# A nanobody interface on a SnoaL-like polyketide cyclase

The target was a SnoaL-like polyketide cyclase from unclassified Cyanobacteriota. Its site comprised one face of a helix and the neighbouring loops, and the binder was a 117-residue nanobody (VHH). All structures and outcomes were computed, and none was measured in an assay.

Target sequence: MTYRSTEQVFRDHLALAQAGDVETDLARNFAPDCVPLTRFGTFMGHAGVRDVAQLVAEQLGPATYDYKTVGWSGELAFLEWTAATDRATIPDGADSFLIQAGQIRAMTIHDSVYPPSTASPQE

Starting nanobody: QVQLQESGGGLVQPGGSLRLSCAASGSISSDMSRGWYRQAPGKQRELVAAIFSSGRTVYADSVKGRFTISRDNAKNTVYLQMNSLKPEDTAVYYCTAFDPRTKESYWGQGTQVTVSS

Folding the sequences together gives this model.
């Protein structure tokens, strides 16, 4: 059996997350029993990922993510990102991913949510 | 379009309790998740608690064991029971609703909670 590499899974996830296509991302890239670890606690499975995505979307509204640092080694992937919208600014997004057998098995998510900028966003 | 109205804020002594209510009107549905956020002056807005359509709840670590979110779908109302209040809980509290189909979020105007002797 040949699985997609860490890079292939991670790049596909980043593209689908940017497009806001959570359901395709889940079907292609997330293990059914994946575990997101967040500042709000531990989530479980695809339902857990949907809940996390809803929390982010609620805080930001429609967003274009700026992927600042994208890296992988072995089974680990790392992302630093920012977003700025008319609802909020996240200047310090940081995610890590455990990718095994062509699927995300676990991830960590860090972000701090700030009020929107009073000046034009730098995106 | 969804309108949200918070009530129940006020001044309370440390160790006391308050119950916040958030009534929703308009195109609210039980498929929407509901939540409470808070923001103190000079601090970032933070999620306090959320309740999903499945009934799953999440809480910020700073309020676990002290705060309880609940919803009454017949009244389109969510509640935040706040027990063992601390001065650090002082903030404006906002209720929210999120429509997972349209990705729209709705926010109330906020209610002040002040915990002080």
């Amino acid at each position: 059996m040949t699985y997609r590499s860490t890079e292939q899974v991670f790049r596909d996830h980043l593209a689908l997350a940017q497009a806001g296509d959570v359901e395709t991302d889940l079907a292609r890239n997330f293990a059914p029993d994946c575990v997101p670890l967040t500042r709000f606690g531990t989530f479980m499975g695809h339902a857990g990922v949907r809940d996390v995505a809803q929390l982010v979307a609620e805080q930001l509204g429609p967003a274009t993510y700026d992927y600042k640092t994208v890296g992988w080694s072995g089974e680990l992937a790392f992302l630093e990102w920012t977003a700025a919208t008319d609802r909020a600014t996240i200047p310090d997004g940081a995610d890590s991913f455990l990718i095994q057998a062509g699927q995300i098995r676990a991830m960590t998510i860090h972000d701090s949510v700030y009020p929107p900028s009073t000046a034009s966003p730098q995106e | 379009q969804v309108q949200l109205q918070e009530s129940g804020g006020g001044l309370v002594q440390p160790g006391g309790s308050l119950r916040l209510s958030c009534a929703a009107s308009g195109s609210i549905s039980s498929d929407m998740s509901r939540g409470w956020y808070r923001q103190a002056p000079g601090k970032q807005r933070e999620l306090v608690a959320a309740i999903f359509s499945s009934g799953r709840t999440v809480y910020a670590d700073s309020v676990k064991g002290r705060f309880t979110i609940s919803r009454d779908n017949a009244k389109n109302t969510v509640y935040l029971q706040m027990n063992s209040l601390k001065p650090e809980d002082t903030a404006v509290y906002y209720c929210t609703a999120f429509d997972p189909r349209t990705k729209e979020s709705y926010w109330g105007q906020g209610t002040q909670v002040t915990v002080s002797s």

Residues are numbered sequentially along each chain, without an antibody numbering scheme. In the starting model, the target helix presented D51, Q54, L55, A57, E58 and Q59, beside a loop carrying F40, T42 and F43. Binder CDR2 spanned the two: F52 lay against the helix, V58 against the loop, and R56 reached both. Binder F98 in CDR3 covered target Q54, A57 and E58, while binder Y37, T96 and S105 hydrogen-bonded to E58. Binder framework residue L47 rested on target F40 and L55.

Each mutant was built from, and compared with, the working design, meaning the best design up to that point.

## CDR2 and the target surface around D51

R56L+V58L was flagged for a large predicted loss of affinity. Binder R56 had formed a salt bridge with target D51 and a hydrogen bond to the T42 backbone, and both original residues had touched target F43. A leucine side chain can make neither polar interaction, which may explain the loss, although the mutant could not be placed reliably on the target.

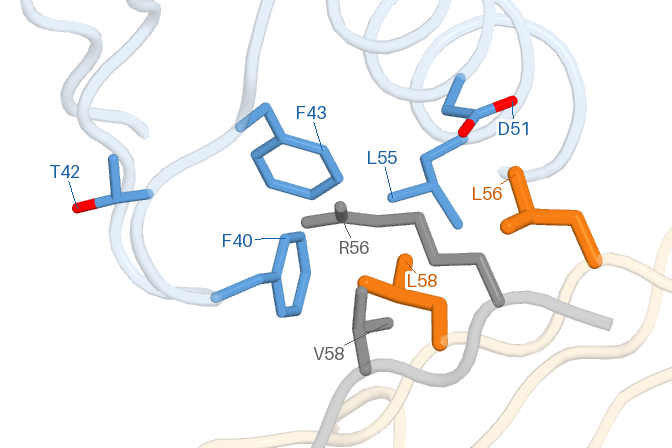
Binder R56L+V58L near target F40, T42, F43, D51 and L55, with old side chains in gray, new ones in orange and target residues in blue. In every panel, a dashed line is a polar contact in that particular model; only those that persist from model to model count as bonds in the text.

The next mutant, F52H+P100S, was predicted to hurt binding. Binder F52 had rested against target D51 and L55, whereas binder P100 had no stable partner. The smaller, more polar histidine may suit the L55 surface less well, but the binding geometry was uncertain and the two mutations could not be separated.

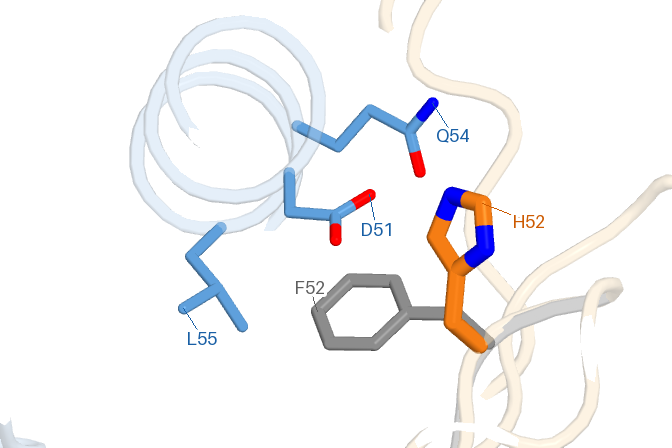
Binder F52H, overlaid on the earlier design's pose, with target D51, Q54 and L55.

Compared with the working design, R56L+F98Y produced looser predicted binding. Binder L56 only grazed target D51, having lost the salt bridge and the contacts with T42 and F43. Binder Y98 still covered target Q54, A57 and E58. The visible damage was thus at position 56, though the added tyrosine hydroxyl may also have carried a cost.

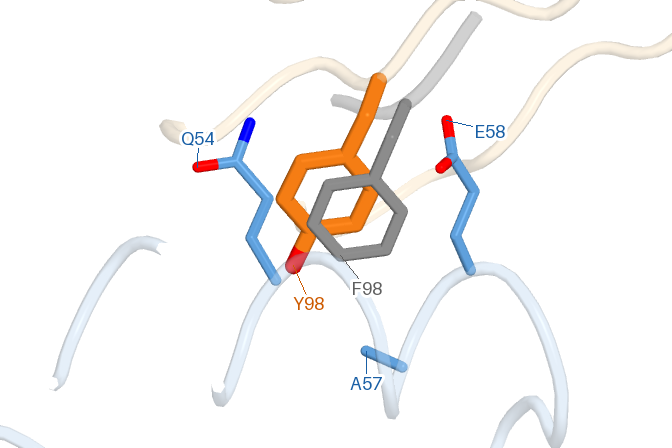
Binder F98Y with target Q54, A57 and E58.

Against the working design, F52Y+R56D was expected to lose on binding by a wide margin. No dependable complex emerged. Aspartate at binder position 56 put a short, negative side chain where arginine had paired with target D51, so repulsion was a plausible cause. The hydroxyl added to the ring that had met target D51 and L55 was not tested alone.

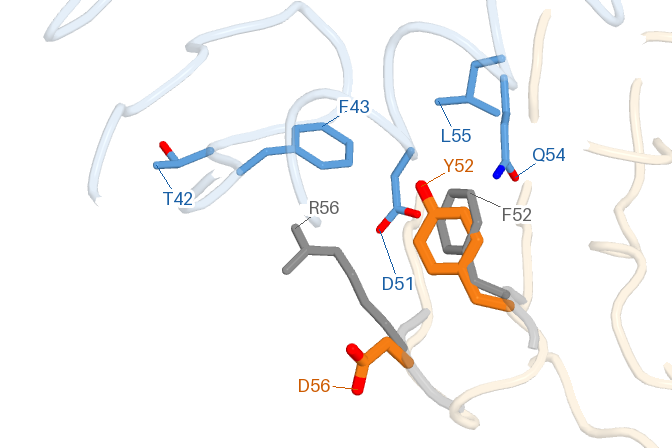
Binder F52Y+R56D, overlaid on the earlier design's pose, with target T42, F43, D51, Q54 and L55.

## The three CDRs along the target helix

S33R+R101Y registered a predicted drop in affinity. Binder S33 in CDR1 had only brushed target Q54, and binder R101 had made no consistent contact. The mutant's position on the target was unresolved, and these sparse contacts did not explain the result.

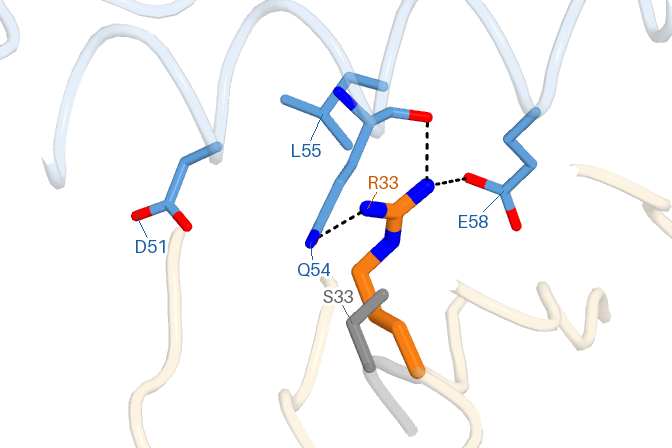
Binder S33R with target D51, Q54, L55 and E58.

R56F+P100N severely impaired modelled binding and left the orientation of the nanobody uncertain. Phenylalanine could in principle stack on target F43, but it cannot replace arginine's bonds to target D51 and T42. Binder P100 had no lasting contact to lose, although removing a proline may have loosened CDR3.

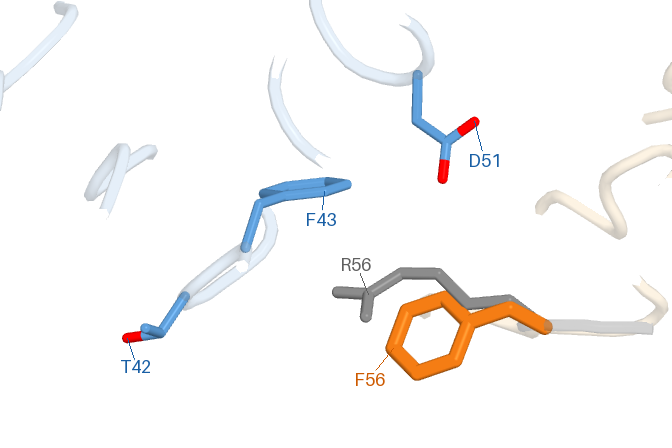
Binder R56F, overlaid on the earlier design's pose, with target T42, F43 and D51.

P100T+S105Q gave weaker computed binding than the working design. Binder S105 had hydrogen-bonded to target R87 and to the backbone of target E58. The longer glutamine may not fit that geometry, but there was no reliable structure to confirm this, and the CDR3 proline was removed at the same time.

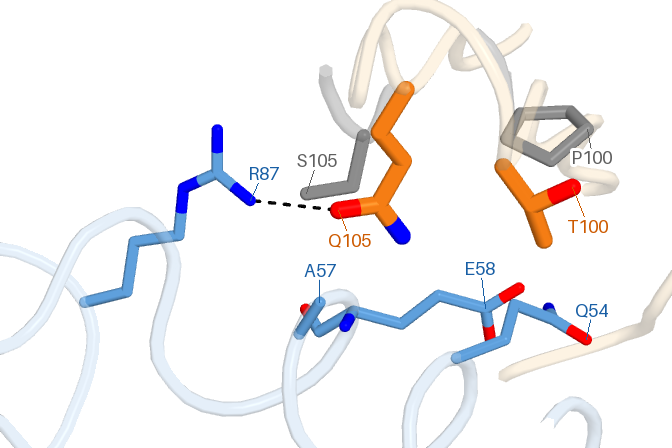
Binder P100T+S105Q with target Q54, A57, E58 and R87.

F98L+P100H fell far behind the working design in predicted binding. The ring of binder F98 had spread across target Q54, A57 and E58, and leucine offers less flat surface for that role. The mutant adopted no well-defined placement, so a penalty from histidine at binder position 100 also remained possible.

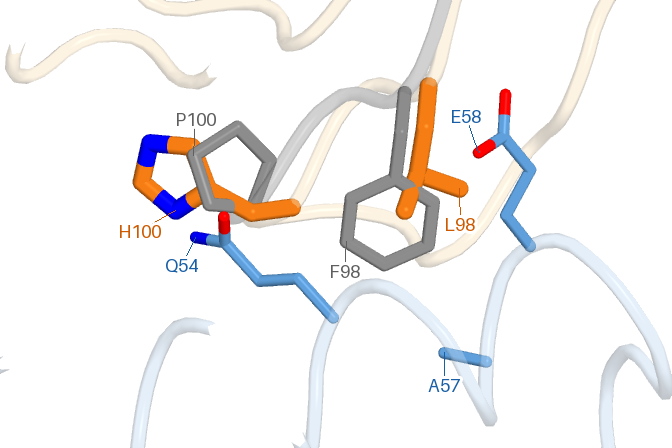
Binder F98L+P100H with target Q54, A57 and E58.

## CDR2 between the target loop and helix

R56K+V58I was flagged for a predicted gain in affinity. Binder K56 kept the hydrogen bond to the target T42 backbone and the contact with F43, but not the D51 salt bridge. Binder I58, one carbon larger than valine, lay against target F40 and L55 instead of F43. Better filling of this hydrophobic patch may have contributed, and the salt bridge appeared dispensable in this pairing.

Elsewhere, binder Q44 and P100 gained contact with target P115 and Q54, respectively, while binder T96 and S105 lost their packing against target E58. Both mutations were carried forward.

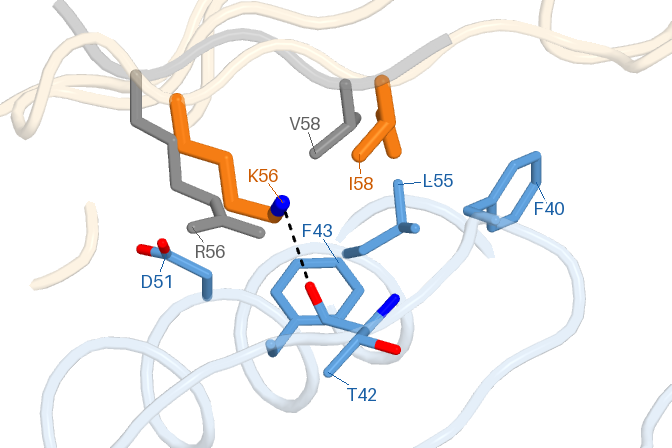
Binder R56K+V58I with target F40, T42, F43, D51 and L55.

F52H+P100H was predicted to hurt binding greatly, and no trustworthy arrangement of the complex was found. In the new working design, binder F52 lay on target F43 and D51, and binder P100 on target Q54. This second loss with H52 suggested a preference for phenylalanine, although both mutants had also altered position 100.

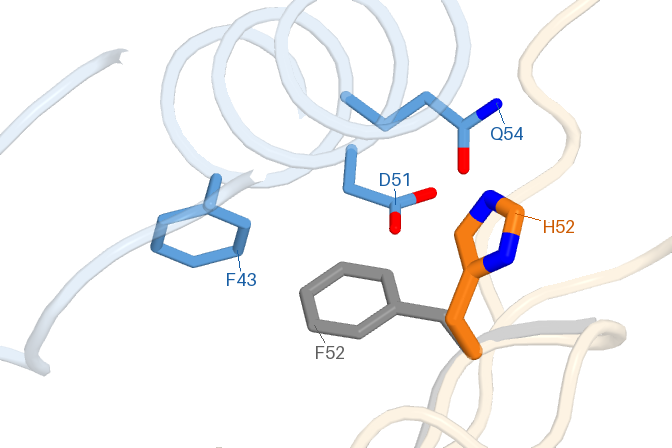
Binder F52H, overlaid on the earlier design's pose, with target F43, D51 and Q54.

## CDR3 at the rim and on the helix

T102D+K103S produced predicted binding about equivalent to that of the working design and was not adopted. Binder position 102 had no regular partner before or after. Binder K103 had donated a hydrogen bond to the backbone of target G20, which the short serine did not retain, suggesting that this peripheral bond contributed little.

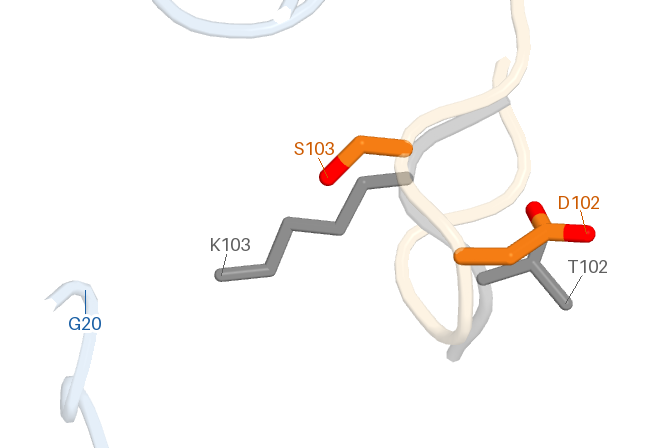
Binder T102D+K103S with target G20.

Against the working design, A97I+F98Y lost on computed binding. Local contacts were unchanged: binder I97 still skimmed target E58, and binder Y98 covered target Q54, A57 and E58. However, binder K56 lost its hydrogen bond to target T42, and binder P100 its packing on target Q54. Added bulk in CDR3 may have shifted how the nanobody sat.

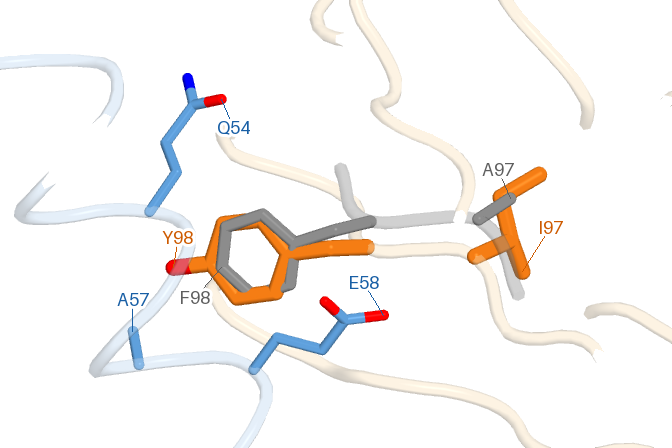
Binder A97I+F98Y with target Q54, A57 and E58.

## Contacts around target Q54, L55 and E58

S33K+K103R registered a predicted rise in affinity. Where serine had scarcely reached target Q54, binder K33 lay along Q54 and L55 and formed a salt bridge with E58. Binder R103 exchanged the hydrogen bond to target G20 for glancing contacts with G20, V22 and A57. Binder S105 regained packing on target E58, while binder P100 eased off target Q54. The contacts pointed to position 33, though neither mutation was isolated, and both entered the working design.

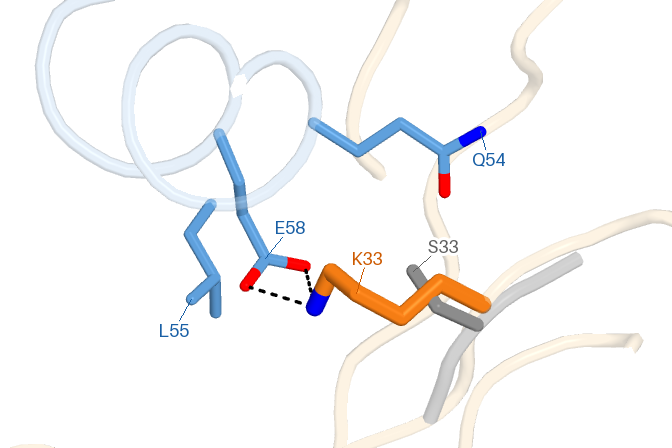
Binder S33K with target Q54, L55 and E58.

K33M+P100D helped modelled binding. Binder M33 gave up the salt bridge but fitted against target Q54, L55 and E58, suggesting that a long, flexible side chain could serve here without a charge. Binder D100 both hydrogen-bonded to and rested against target Q54, whose amide can donate to a carboxylate.

New contacts also joined binder F52 to target Q54, binder S54 to target D51 and binder R103 to target A57. In exchange, binder Y37 lost contact with target Q59, and target E58 lost its hydrogen bond from binder T96 and its packing with binder S105. The gain belonged to the pair, and both mutations were kept.

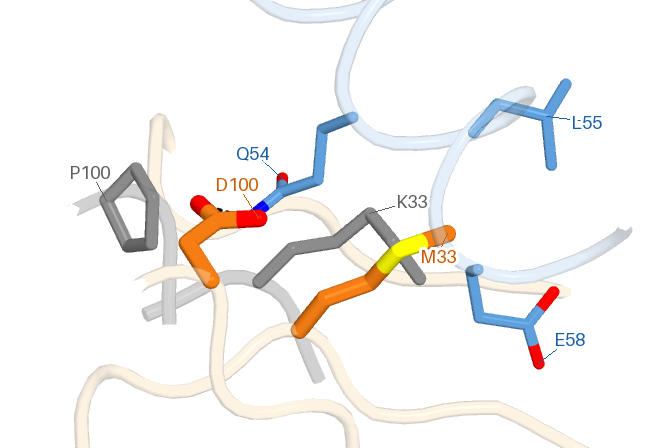
Binder K33M+P100D with target Q54, L55 and E58.

Relative to the working design, S54G+F98M produced looser predicted binding. Glycine removed the hydrogen bond between binder S54 and target D51. Binder M98 still met target A57 and E58, and binder T96 re-engaged E58, but binder F52 lost contact with target Q54. Either the missing hydroxyl or the missing aromatic ring could have been responsible.

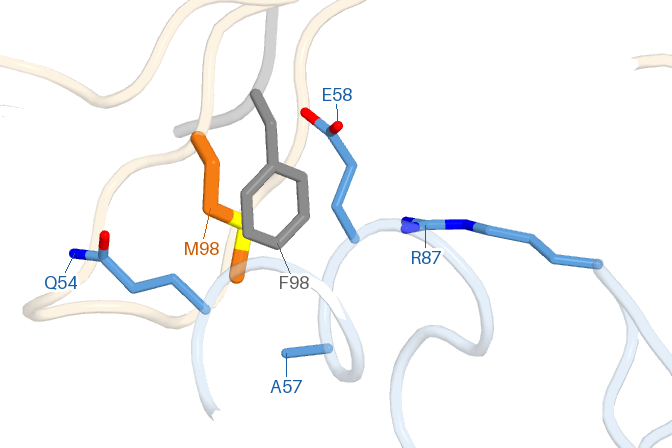
Binder F98M with target Q54, A57, E58 and R87.

M33R+K56G was expected to bind far more weakly than the working design, and its placement was indeterminate. Glycine removed the side chain that had held target T42 and F43. Arginine at binder position 33 had now appeared in two losing mutants. Its broad charged tip may fit poorly among target Q54, L55 and E58, but a second mutation accompanied it each time.

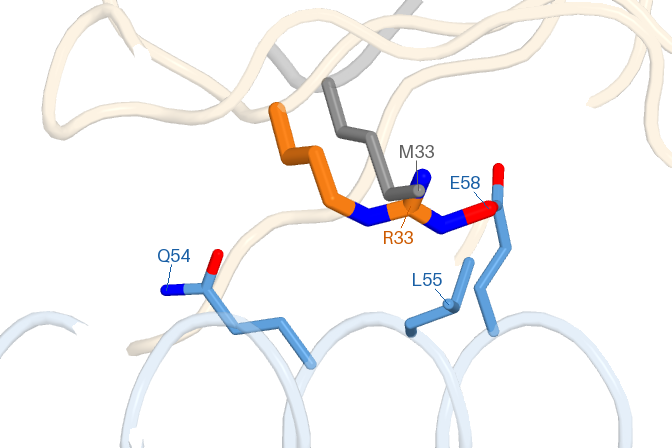
Binder M33R with target Q54, L55 and E58.

M33G+R103V was flagged for a large loss of computed affinity. Binder G33 retained only a faint contact with target Q54, where methionine had covered Q54, L55 and E58. Binder V103 lost arginine's packing on target A57 and the hydrogen bond from its own backbone to target R87. Both truncations removed contact surface and may have shared in the loss.

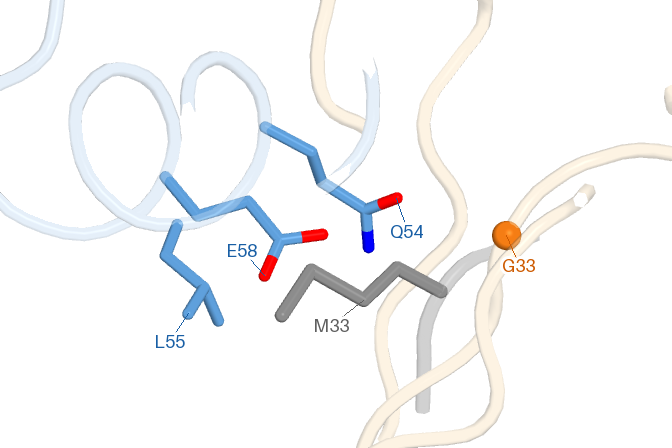
Binder M33G with target Q54, L55 and E58.

M33L+S105G was predicted to weaken binding. Binder L33 reached the same target residues as methionine, while G105 gave up serine's light contacts with target E58 and R87. Packing was also lost between binder F52 and target Q54, and between binder R103 and target A57. The branched leucine or a more flexible CDR3 may have disturbed these neighbours.

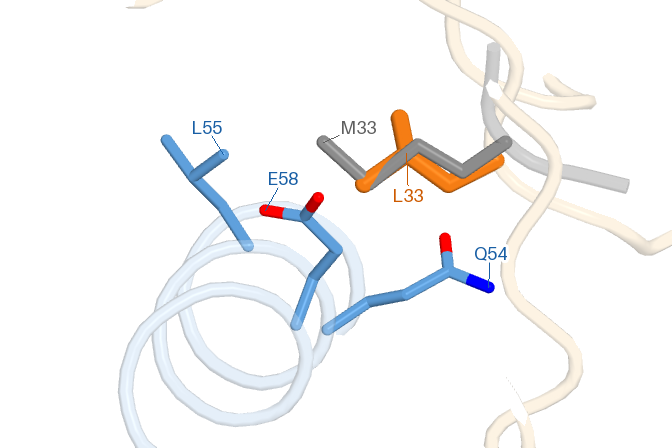
Binder M33L with target Q54, L55 and E58.

## The interface as a whole

The best design was the one obtained with K33M+P100D. Relative to the start it carried S33M+R56K+V58I+P100D+K103R. It was predicted to bind far better than the starting nanobody, and its interface was modelled with confidence.

Final nanobody: QVQLQESGGGLVQPGGSLRLSCAASGSISSDMMRGWYRQAPGKQRELVAAIFSSGKTIYADSVKGRFTISRDNAKNTVYLQMNSLKPEDTAVYYCTAFDDRTRESYWGQGTQVTVSS

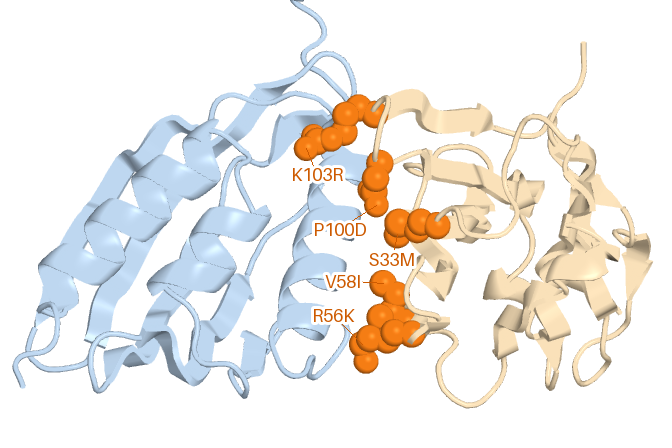
The whole final complex, with the target in pale blue, the binder in pale orange and side chains that differ from the start as orange spheres.

Because mutations came in pairs, the preferences at single positions remained inferences. On the target helix, the predictions favored broad, largely nonpolar coverage: a long, unbranched methionine at binder position 33 over target Q54, L55 and E58, flanked by binder phenylalanines at 52 and 98. Hydrogen bonds surrounded this core, from binder S53 and D100 to target Q54, from binder S54 to target D51, and from binder Y37 to target E58. At the rim, binder R103 met target A57 and R87.

At the target loop, the predictions favored a long, positively charged donor such as lysine at binder position 56, reaching the target T42 backbone and F43. Beside it, hydrophobic binder I58 and L47 covered target F40.

The changes to avoid were those found in mutants with weaker predicted binding: hydrophobic, acidic or glycine residues at binder position 56, the tested replacements of F52 and F98 (even tyrosine), glycine, arginine or leucine at 33, and loss of the serines at 54 and 105.